Designing an antibody against a glutaredoxin family protein

This site on a glutaredoxin family protein from Actinomycetes poses a problem of mixed chemistry. Greasy side chains lie among acids and arginines, across helices and strands, so an antibody must cover nonpolar surface while accommodating charges of both signs. Every structure and effect described here is computed, and none has been confirmed by experiment.

Target sequence: MVEITLIAKPGCHLCDEARPIVERVVAGFDGVAMTEVSILDDPALEARWADDIPVVLIDGRPHSSWRVDPEKLADRIRSRLTA

Starting antibody: VH: QVQLPESGPRLVKPSETLSLTCSVSGESINDLAYSWTWIRQHPGKGLEWIGNIFSSGRGLYSPSLKTRLTISIDTSKNQFYLRLNSATAADTAVYYCARIEYYLDREGHTIFRIDVWGQGTTVTVSS VL: DIVMTQSPLSLPVTPGEPASISCRSSQSLQLSKGIYLLDWYLQKPGQSPQLLIYLASNRASGVPDRFSGSGSGTYFTLKISRVEAEDVGVYYCMQALGLLVTFGQGTKVEIK

Modelled complex:
Amino acid sequence: MVEITLIAKPGCHLCDEARPIVERVVAGFDGVAMTEVSILDDPALEARWADDIPVVLIDGRPHSSWRVDPEKLADRIRSRLTA
Amino acid sequence: QVQLPESGPRLVKPSETLSLTCSVSGESINDLAYSWTWIRQHPGKGLEWIGNIFSSGRGLYSPSLKTRLTISIDTSKNQFYLRLNSATAADTAVYYCARIEYYLDREGHTIFRIDVWGQGTTVTVSS
Amino acid sequence: DIVMTQSPLSLPVTPGEPASISCRSSQSLQLSKGIYLLDWYLQKPGQSPQLLIYLASNRASGVPDRFSGSGSGTYFTLKISRVEAEDVGVYYCMQALGLLVTFGQGTKVEIK
């Protein structure tokens, strides 16, 4: 199971643009789960990530910030699933 | 392998600015997984955290030093910097730069640790 | 600010015997059930600090299993089951709740 996390916040324009891209990429795979967390819910998330949102993490490790390249994300997920 | 050499004047006069450079080699300082920190150790004493800098330029500073302290980053030079204004003898210490690794655990919590340390450089504040 | 208090500050040891160092925090370091943001570092003589234990009880890569960490809430312990000569140095606990970092005063471990 590969875990994809999107760190975001309400009212974030870049986050609203990134979310459907990540959702569509994830939907193309079996064995991948996606969750979204808001920096408003955790002061440590805000302190670390506020300037970088939206952040995509793969198995807890940072993959990208601001803009999501769907092909790069899919390639990385594929690499993790075949390992 | 990642290395974090510190450099700068080893002797600083009182009231002047203490300035140090950390030159990161073996990886890009502009890496989303990491932030960069300064830590010092006074003679015969323990470790004191000074502050962190993210590649965005945002910093987190020790409350005790915040009014005199600037930490900055230049991603094009792969360096980050410490400036401590109005130096006094109490600022005499070994200064370390170090790397902080961040990740989320399986329950979504931000975890960090200081995983790579520089060798340290001694700065003496004296007339 | 979270204050970290180590005990003892000086710990003379005999090789082969166990050693124990405690660390108390002024606030709970609990992040979630069973998860505590408390790390232990060792600074060997003439060296930079190195990570030993993270999240109270997890050994960092390459750390011998004679080192163990435990504790919860505001009280944490680092144990060395059988001290070796290479274990001398200053041990620090560290907390990072809220990303502001605080170290304990250090415990100097030396062979008597």

Numbering runs sequentially along each chain. Antibody residues are marked VH or VL, and unmarked residues belong to the target. Each mutant is built from and compared with the incumbent, the best design so far.

Mutant 1. What do VH L32I and VH Y103W do together? Prediction: Binding is stronger, and this mutant becomes the incumbent. In CDR-H1, isoleucine keeps the backbone hydrogen bond to R48 and the packing on W49, D52, P62 and S65, while trading S64 for the greasier V55. In CDR-H3, tryptophan rests on R61 as tyrosine did, though VH L104 leaves I7. Better nonpolar packing may explain the gain, but neither change can be credited alone.

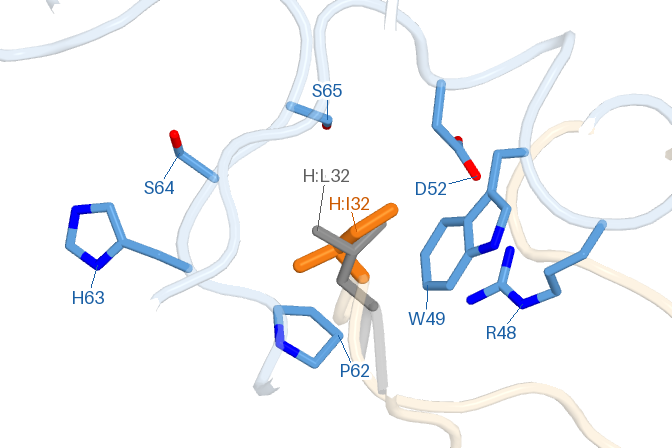
VH L32I near R48, W49, D52 and P62, with the old side chain gray, the new one orange and target residues blue. The close-ups each come from a single predicted structure, whose polar contacts are dashed; the text follows the consensus of the predictions, so the two can differ.

Mutant 2. How does VH L104M fare in CDR-H3? Prediction: It ranks lower and is dropped. Methionine preserves the backbone-to-backbone hydrogen bond with G60 and the packing on L57, but loses leucine's contact with W49. An unbranched, flexible chain probably fits this nonpolar patch less snugly.

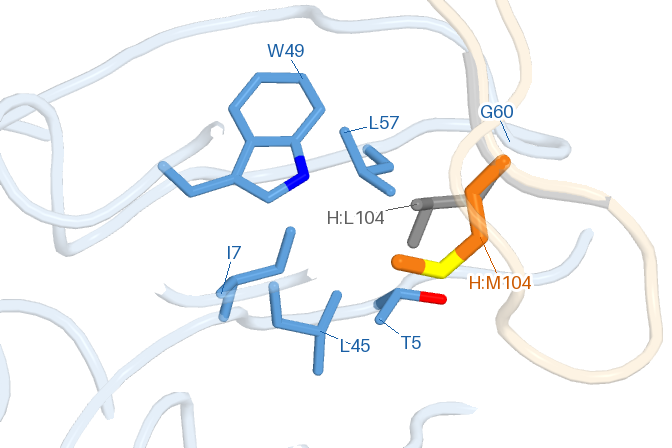
VH L104M near I7, W49, L57 and G60.

Mutant 3. What follows from VH Y34F in CDR-H1? Prediction: Binding is essentially unchanged, so the incumbent stays. Either ring only grazes R48, which suggests that the hydroxyl contributes little. VH L104 regains I7 without evident benefit.

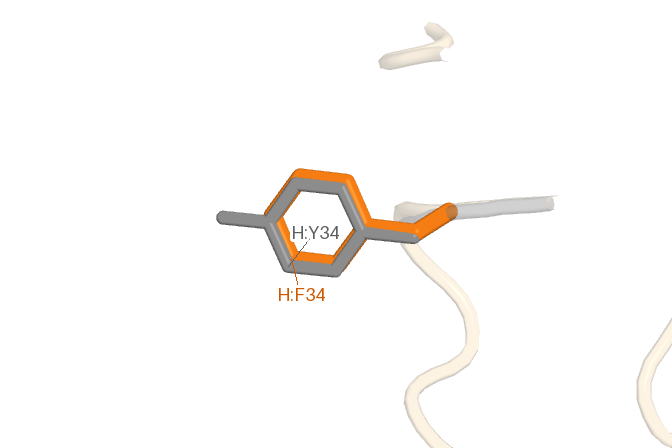
VH Y34F, with no target residue close enough to be drawn.

Mutant 4. What happens when VH I32L joins VH T110D? Prediction: Binding is much weaker, and the pair is discarded. In CDR-H3, VH T110 packed on R48 and hydrogen-bonded to W49; aspartate instead lies against A44 and L45, close to the like charge of D42. The pose shifts: VH position 32 loses D52, V55 and P62, VH A33 leaves P62, and VH S56 lets go of D51. Repulsion and the missing hydrogen bond are plausible causes.

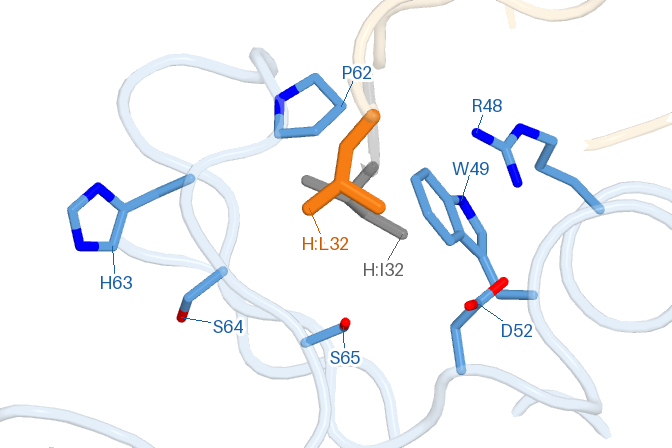
VH I32L near R48, W49, D52 and P62.

Mutant 5. What is the effect of VH L104T? Prediction: It greatly impairs binding and is not kept. Threonine holds the G60 backbone bond and packs on L57 and G60, but misses W49. VH I32 also loses W49, D52 and V55 while gaining S64. A shorter, more polar side chain seems to unsettle the packing of both loops.

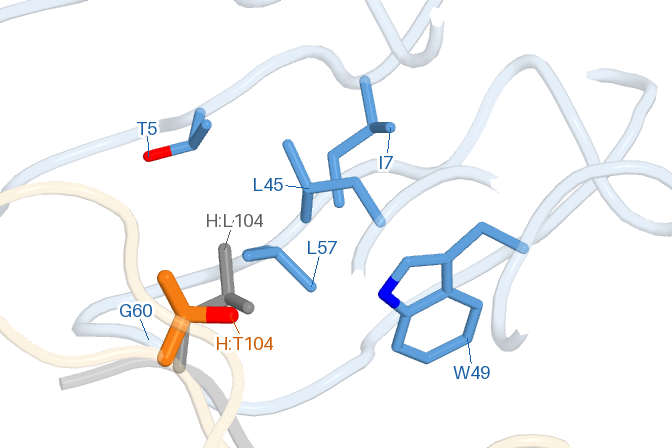
VH L104T near W49, L57 and G60.

Mutant 6. How do VH A33S and VH L104F perform? Prediction: The mutant ranks far below the incumbent. Serine only brushes R48 and P62, whereas alanine packed on P62. Phenylalanine keeps L57 and the G60 bond and adds L45, but gives up W49, and VH I32 again slips off W49, D52 and V55. The ring may be the wrong shape, although the serine could share the blame.

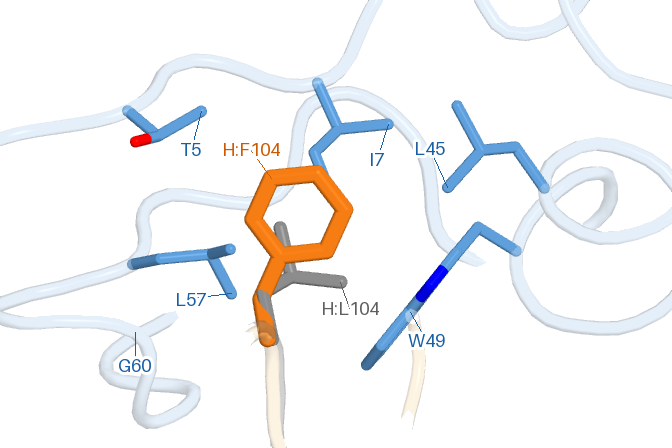
VH L104F near L45, W49, L57 and G60.

Mutant 7. What comes of pairing VH I32L with VH Y34H? Prediction: Binding stays about level, and neither change is adopted. Leucine keeps the R48 backbone bond but exchanges W49 and V55 for S64, while histidine, like tyrosine, scarcely reaches R48. Leucine thus appears acceptable here, pointing to VH T110D as the likelier problem in mutant 4.

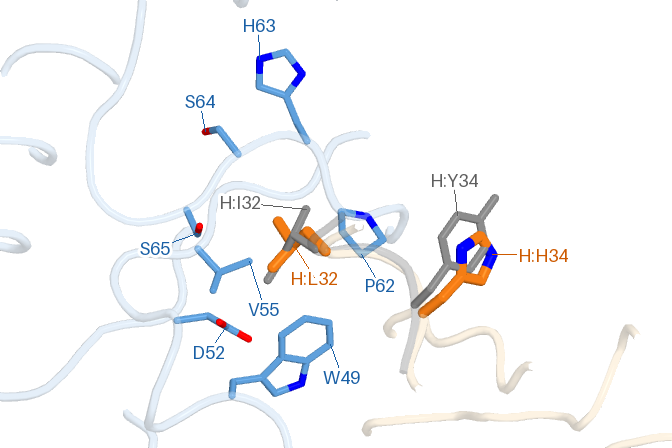
VH I32L and VH Y34H, with W49, D52, V55 and P62.

Mutant 8. What do VH A33G and VH W103T bring? Prediction: The pair is computed to be unfavorable and is set aside. Glycine gives up alanine's packing on P62, and threonine makes only glancing contact with R61, where tryptophan offered a broad face. Either loss could matter, and new contacts from VH I32 to S64 and VH L104 to I7 do not compensate.

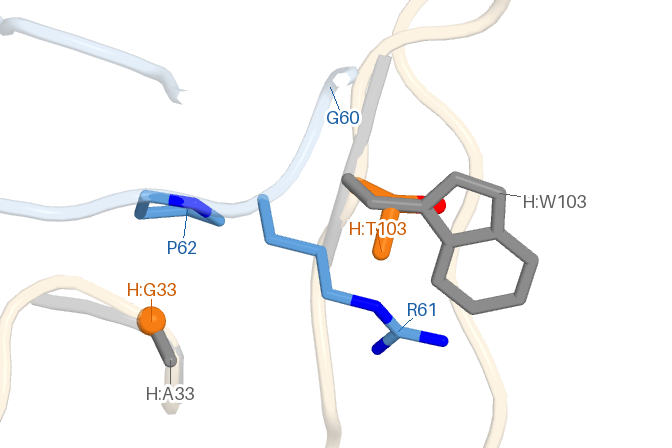
VH W103T and VH A33G, with G60, R61 and P62.

Mutant 9. What does VH G108H do in CDR-H3? Prediction: Binding is improved, making this the new incumbent. Glycine merely skimmed L45, whereas histidine hydrogen-bonds to E3 and packs on T35 and V37. Its ring can both donate a hydrogen bond to an acid and cover nonpolar surface, which probably suits these strands.

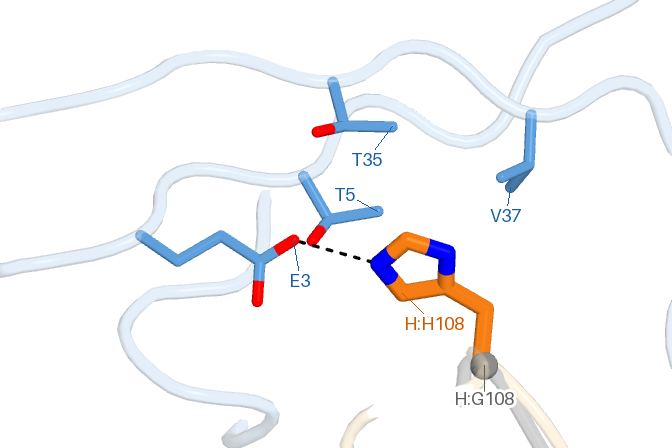
VH G108H near E3, T5, T35 and V37.

Mutant 10. How does VH F54I fare in CDR-H2? Prediction: It ranks about the same and is not carried forward. Isoleucine packs on R48 as phenylalanine did, so an aromatic ring seems optional. VH R58 loses its hydrogen bonds to the A47 and R48 backbone, and VL L99 leaves R48, at no clear cost.

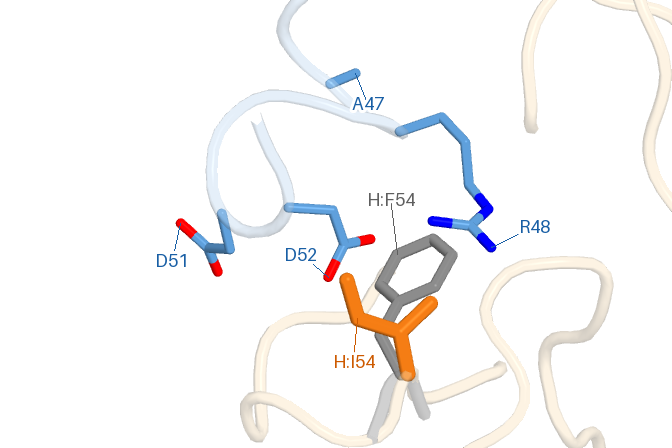
VH F54I near A47, R48, D51 and D52.

Mutant 11. What results from VH I32Y with VH H108N? Prediction: Binding is sharply reduced, and the incumbent stands. Tyrosine adds hydrogen bonds to the H63 and S64 backbone but loses W49 and V55. Asparagine retains V37 while losing T35 and the E3 bond. Since mutant 7 tolerated losing W49 and V55, tyrosine's bulk or the removal of histidine seems a likelier cause.

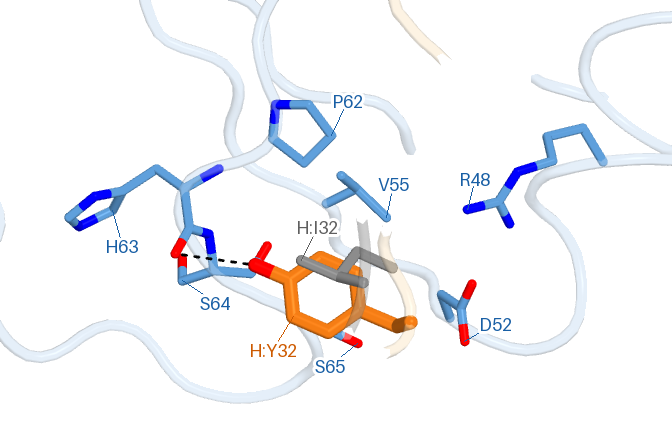
VH I32Y near D52, V55, H63 and S64.

Mutant 12. What is the effect of VH L104G? Prediction: The change is computed to be unfavorable and is dropped. In the incumbent, leucine packs on I7, W49 and L57; glycine keeps only the G60 backbone bond, presumably leaving that patch uncovered. VH H108 switches from E3 to T5, VH Y102 leaves W49, and VH I32 leaves D52. The contacts do not explain why threonine cost more.

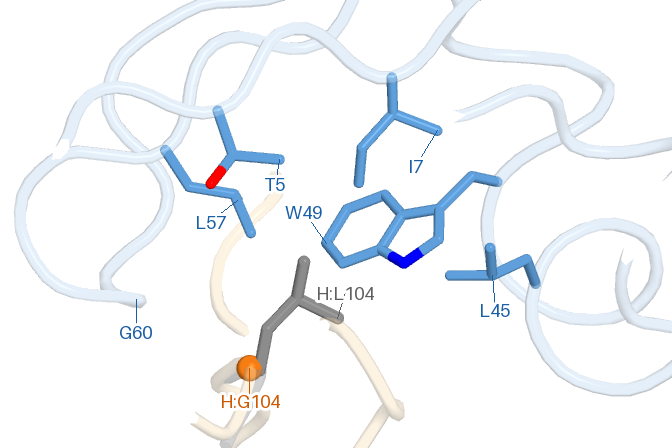
VH L104G near I7, W49, L57 and G60.

Mutant 13. How do VH L104S and VL L99F work together? Prediction: Binding is weaker, so both are discarded. Serine keeps the G60 bond but none of leucine's packing, and VH I32 loses W49, D52 and V55. In CDR-L3, phenylalanine adds A44 to the existing A47 and R48 contacts. Earlier results at VH position 104 make serine the likelier liability.

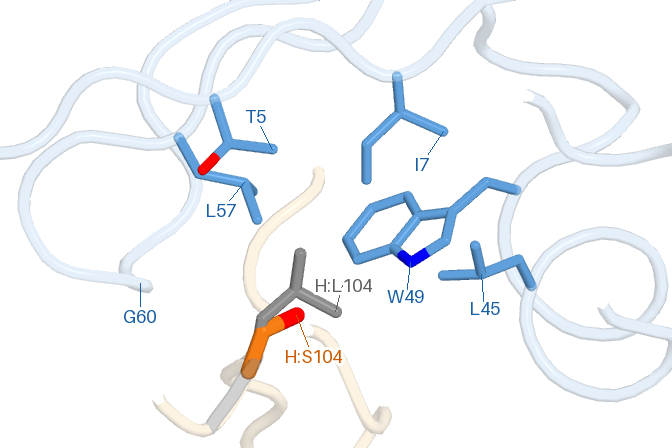
VH L104S near I7, W49, L57 and G60.

Mutant 14. What does VH Y34F do now that VH H108 is present? Prediction: Binding is again effectively unchanged, and tyrosine stays. Both rings remain at the fringe of R48, apparently too peripheral for the hydroxyl to matter.

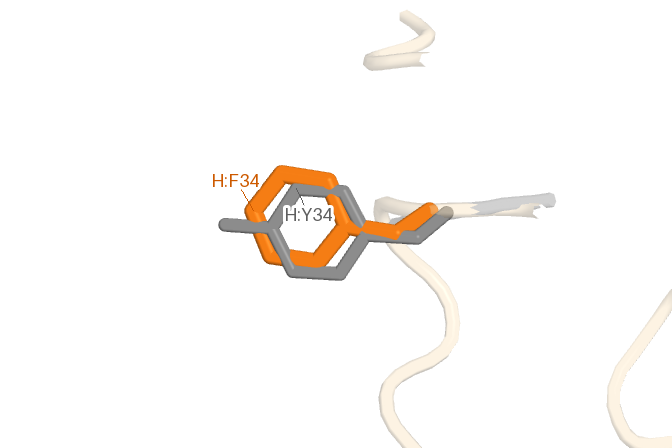
VH Y34F, with no target residue near enough to appear.

Mutant 15. What follows from VH Y102W plus VH L104Y? Prediction: The mutant ranks much lower and is abandoned. Tryptophan keeps R48 but loses W49. The new tyrosine retains L57 and the G60 bond, trading I7 and W49 for T5, L45 and G60 packing. VH H108 loses E3, T35 and V37, suggesting that the added bulk displaces part of CDR-H3.

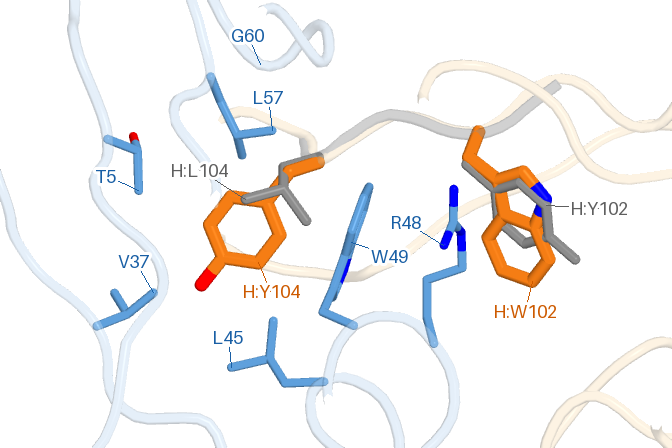
VH L104Y and VH Y102W, with T5, L45, R48, W49 and L57.

Mutant 16. What do VH F54W and VH Y102A produce? Prediction: They impair binding and are not kept. Tryptophan still packs on R48 and adds a hydrogen bond to its backbone. Alanine still touches R48 and W49, though presumably over less area than tyrosine. VH F112 gains contact with R48 as VL L99 loses it. Reduced coverage may be responsible, but the contacts do not settle this.

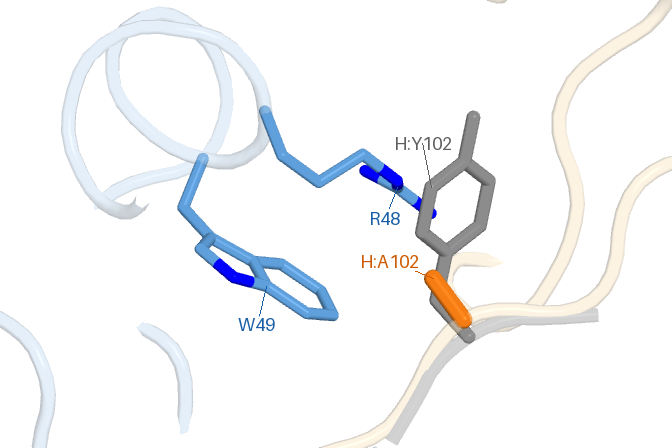
VH Y102A near R48 and W49.

Mutant 17. How does VH E101Q fare alongside VL L99Y? Prediction: The effect is roughly neutral, leaving the incumbent in place. In CDR-H3, glutamine forfeits the salt bridge with R61. Tyrosine keeps A47, exchanges R48 for A44 and hydrogen-bonds to the P43 and A44 backbone, while VH I32 loses V55. Gains may offset losses, or neither change may matter much.

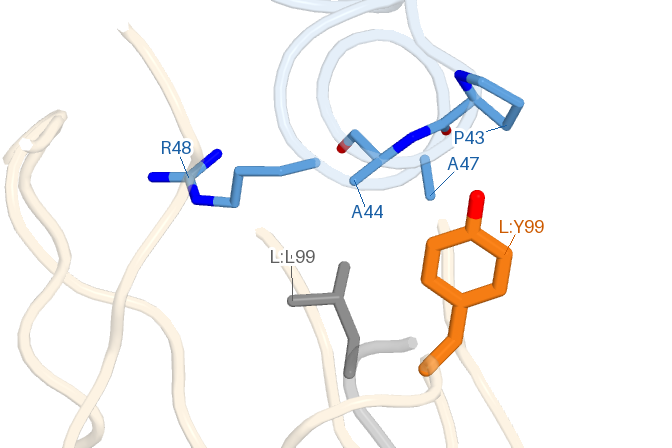
VL L99Y near P43, A44, A47 and R48.

Mutant 18. What happens with VH E101R and VH Y102D? Prediction: Binding is far weaker, and the pair is rejected. No reliable pose emerges, so new contacts cannot be described. Arginine replaces the acid that paired with R61, and aspartate replaces the ring that covered R48 and W49. Repulsion and lost packing are reasonable guesses.

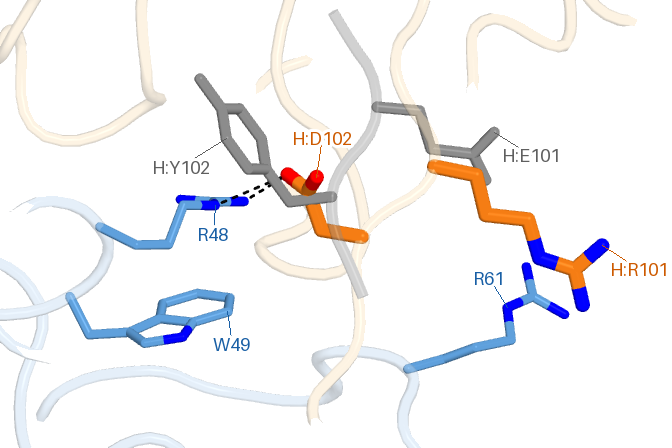
VH Y102D and VH E101R, with R48, W49 and R61.

The best design overall is mutant 9, carrying VH L32I, VH Y103W and VH G108H. It ranks far above the starting antibody, and its interface is predicted with confidence.

Final antibody: VH: QVQLPESGPRLVKPSETLSLTCSVSGESINDIAYSWTWIRQHPGKGLEWIGNIFSSGRGLYSPSLKTRLTISIDTSKNQFYLRLNSATAADTAVYYCARIEYWLDREHHTIFRIDVWGQGTTVTVSS VL: DIVMTQSPLSLPVTPGEPASISCRSSQSLQLSKGIYLLDWYLQKPGQSPQLLIYLASNRASGVPDRFSGSGSGTYFTLKISRVEAEDVGVYYCMQALGLLVTFGQGTKVEIK

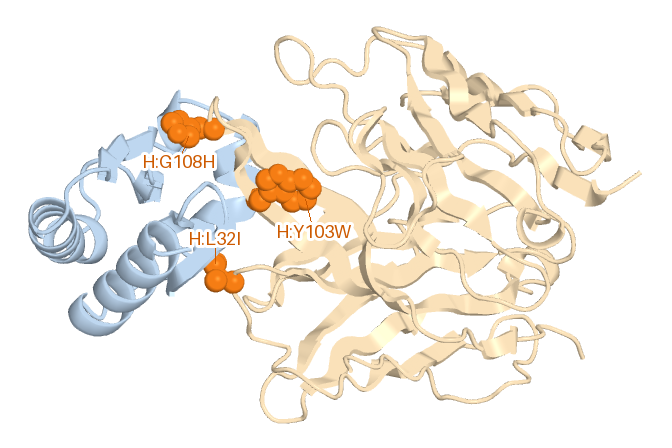
The final complex, with the target pale blue, the antibody pale orange and side chains that differ from the start as orange spheres.

What does this target want from a binder? The predictions favor branched, nonpolar side chains around W49. Leucine at VH 104 covers I7, W49 and L57 while its backbone bonds to G60; every replacement tried, alone or paired, ranks lower. VH 32 suits isoleucine or leucine, with its backbone bonded to R48. Histidine at VH 108, reaching E3, T35 and V37, is the one isolated improvement.

Paired changes give less certain support for tryptophan at VH 103 against R61, alanine at VH 33 against P62, tyrosine at VH 102 over R48 and W49, and threonine at VH 110 bonded to W49. VH S56 and VH R58 engage D51, and VH E101 pairs with R61, though none is tested alone. VH 34, VH 54 and VL 99 appear more permissive.

The predictions argue against shrinking or enlarging VH 104, placing an acid near D42, combining a base at VH 101 with an acid at VH 102, and adding bulk that pulls VH H108 off the target's strands.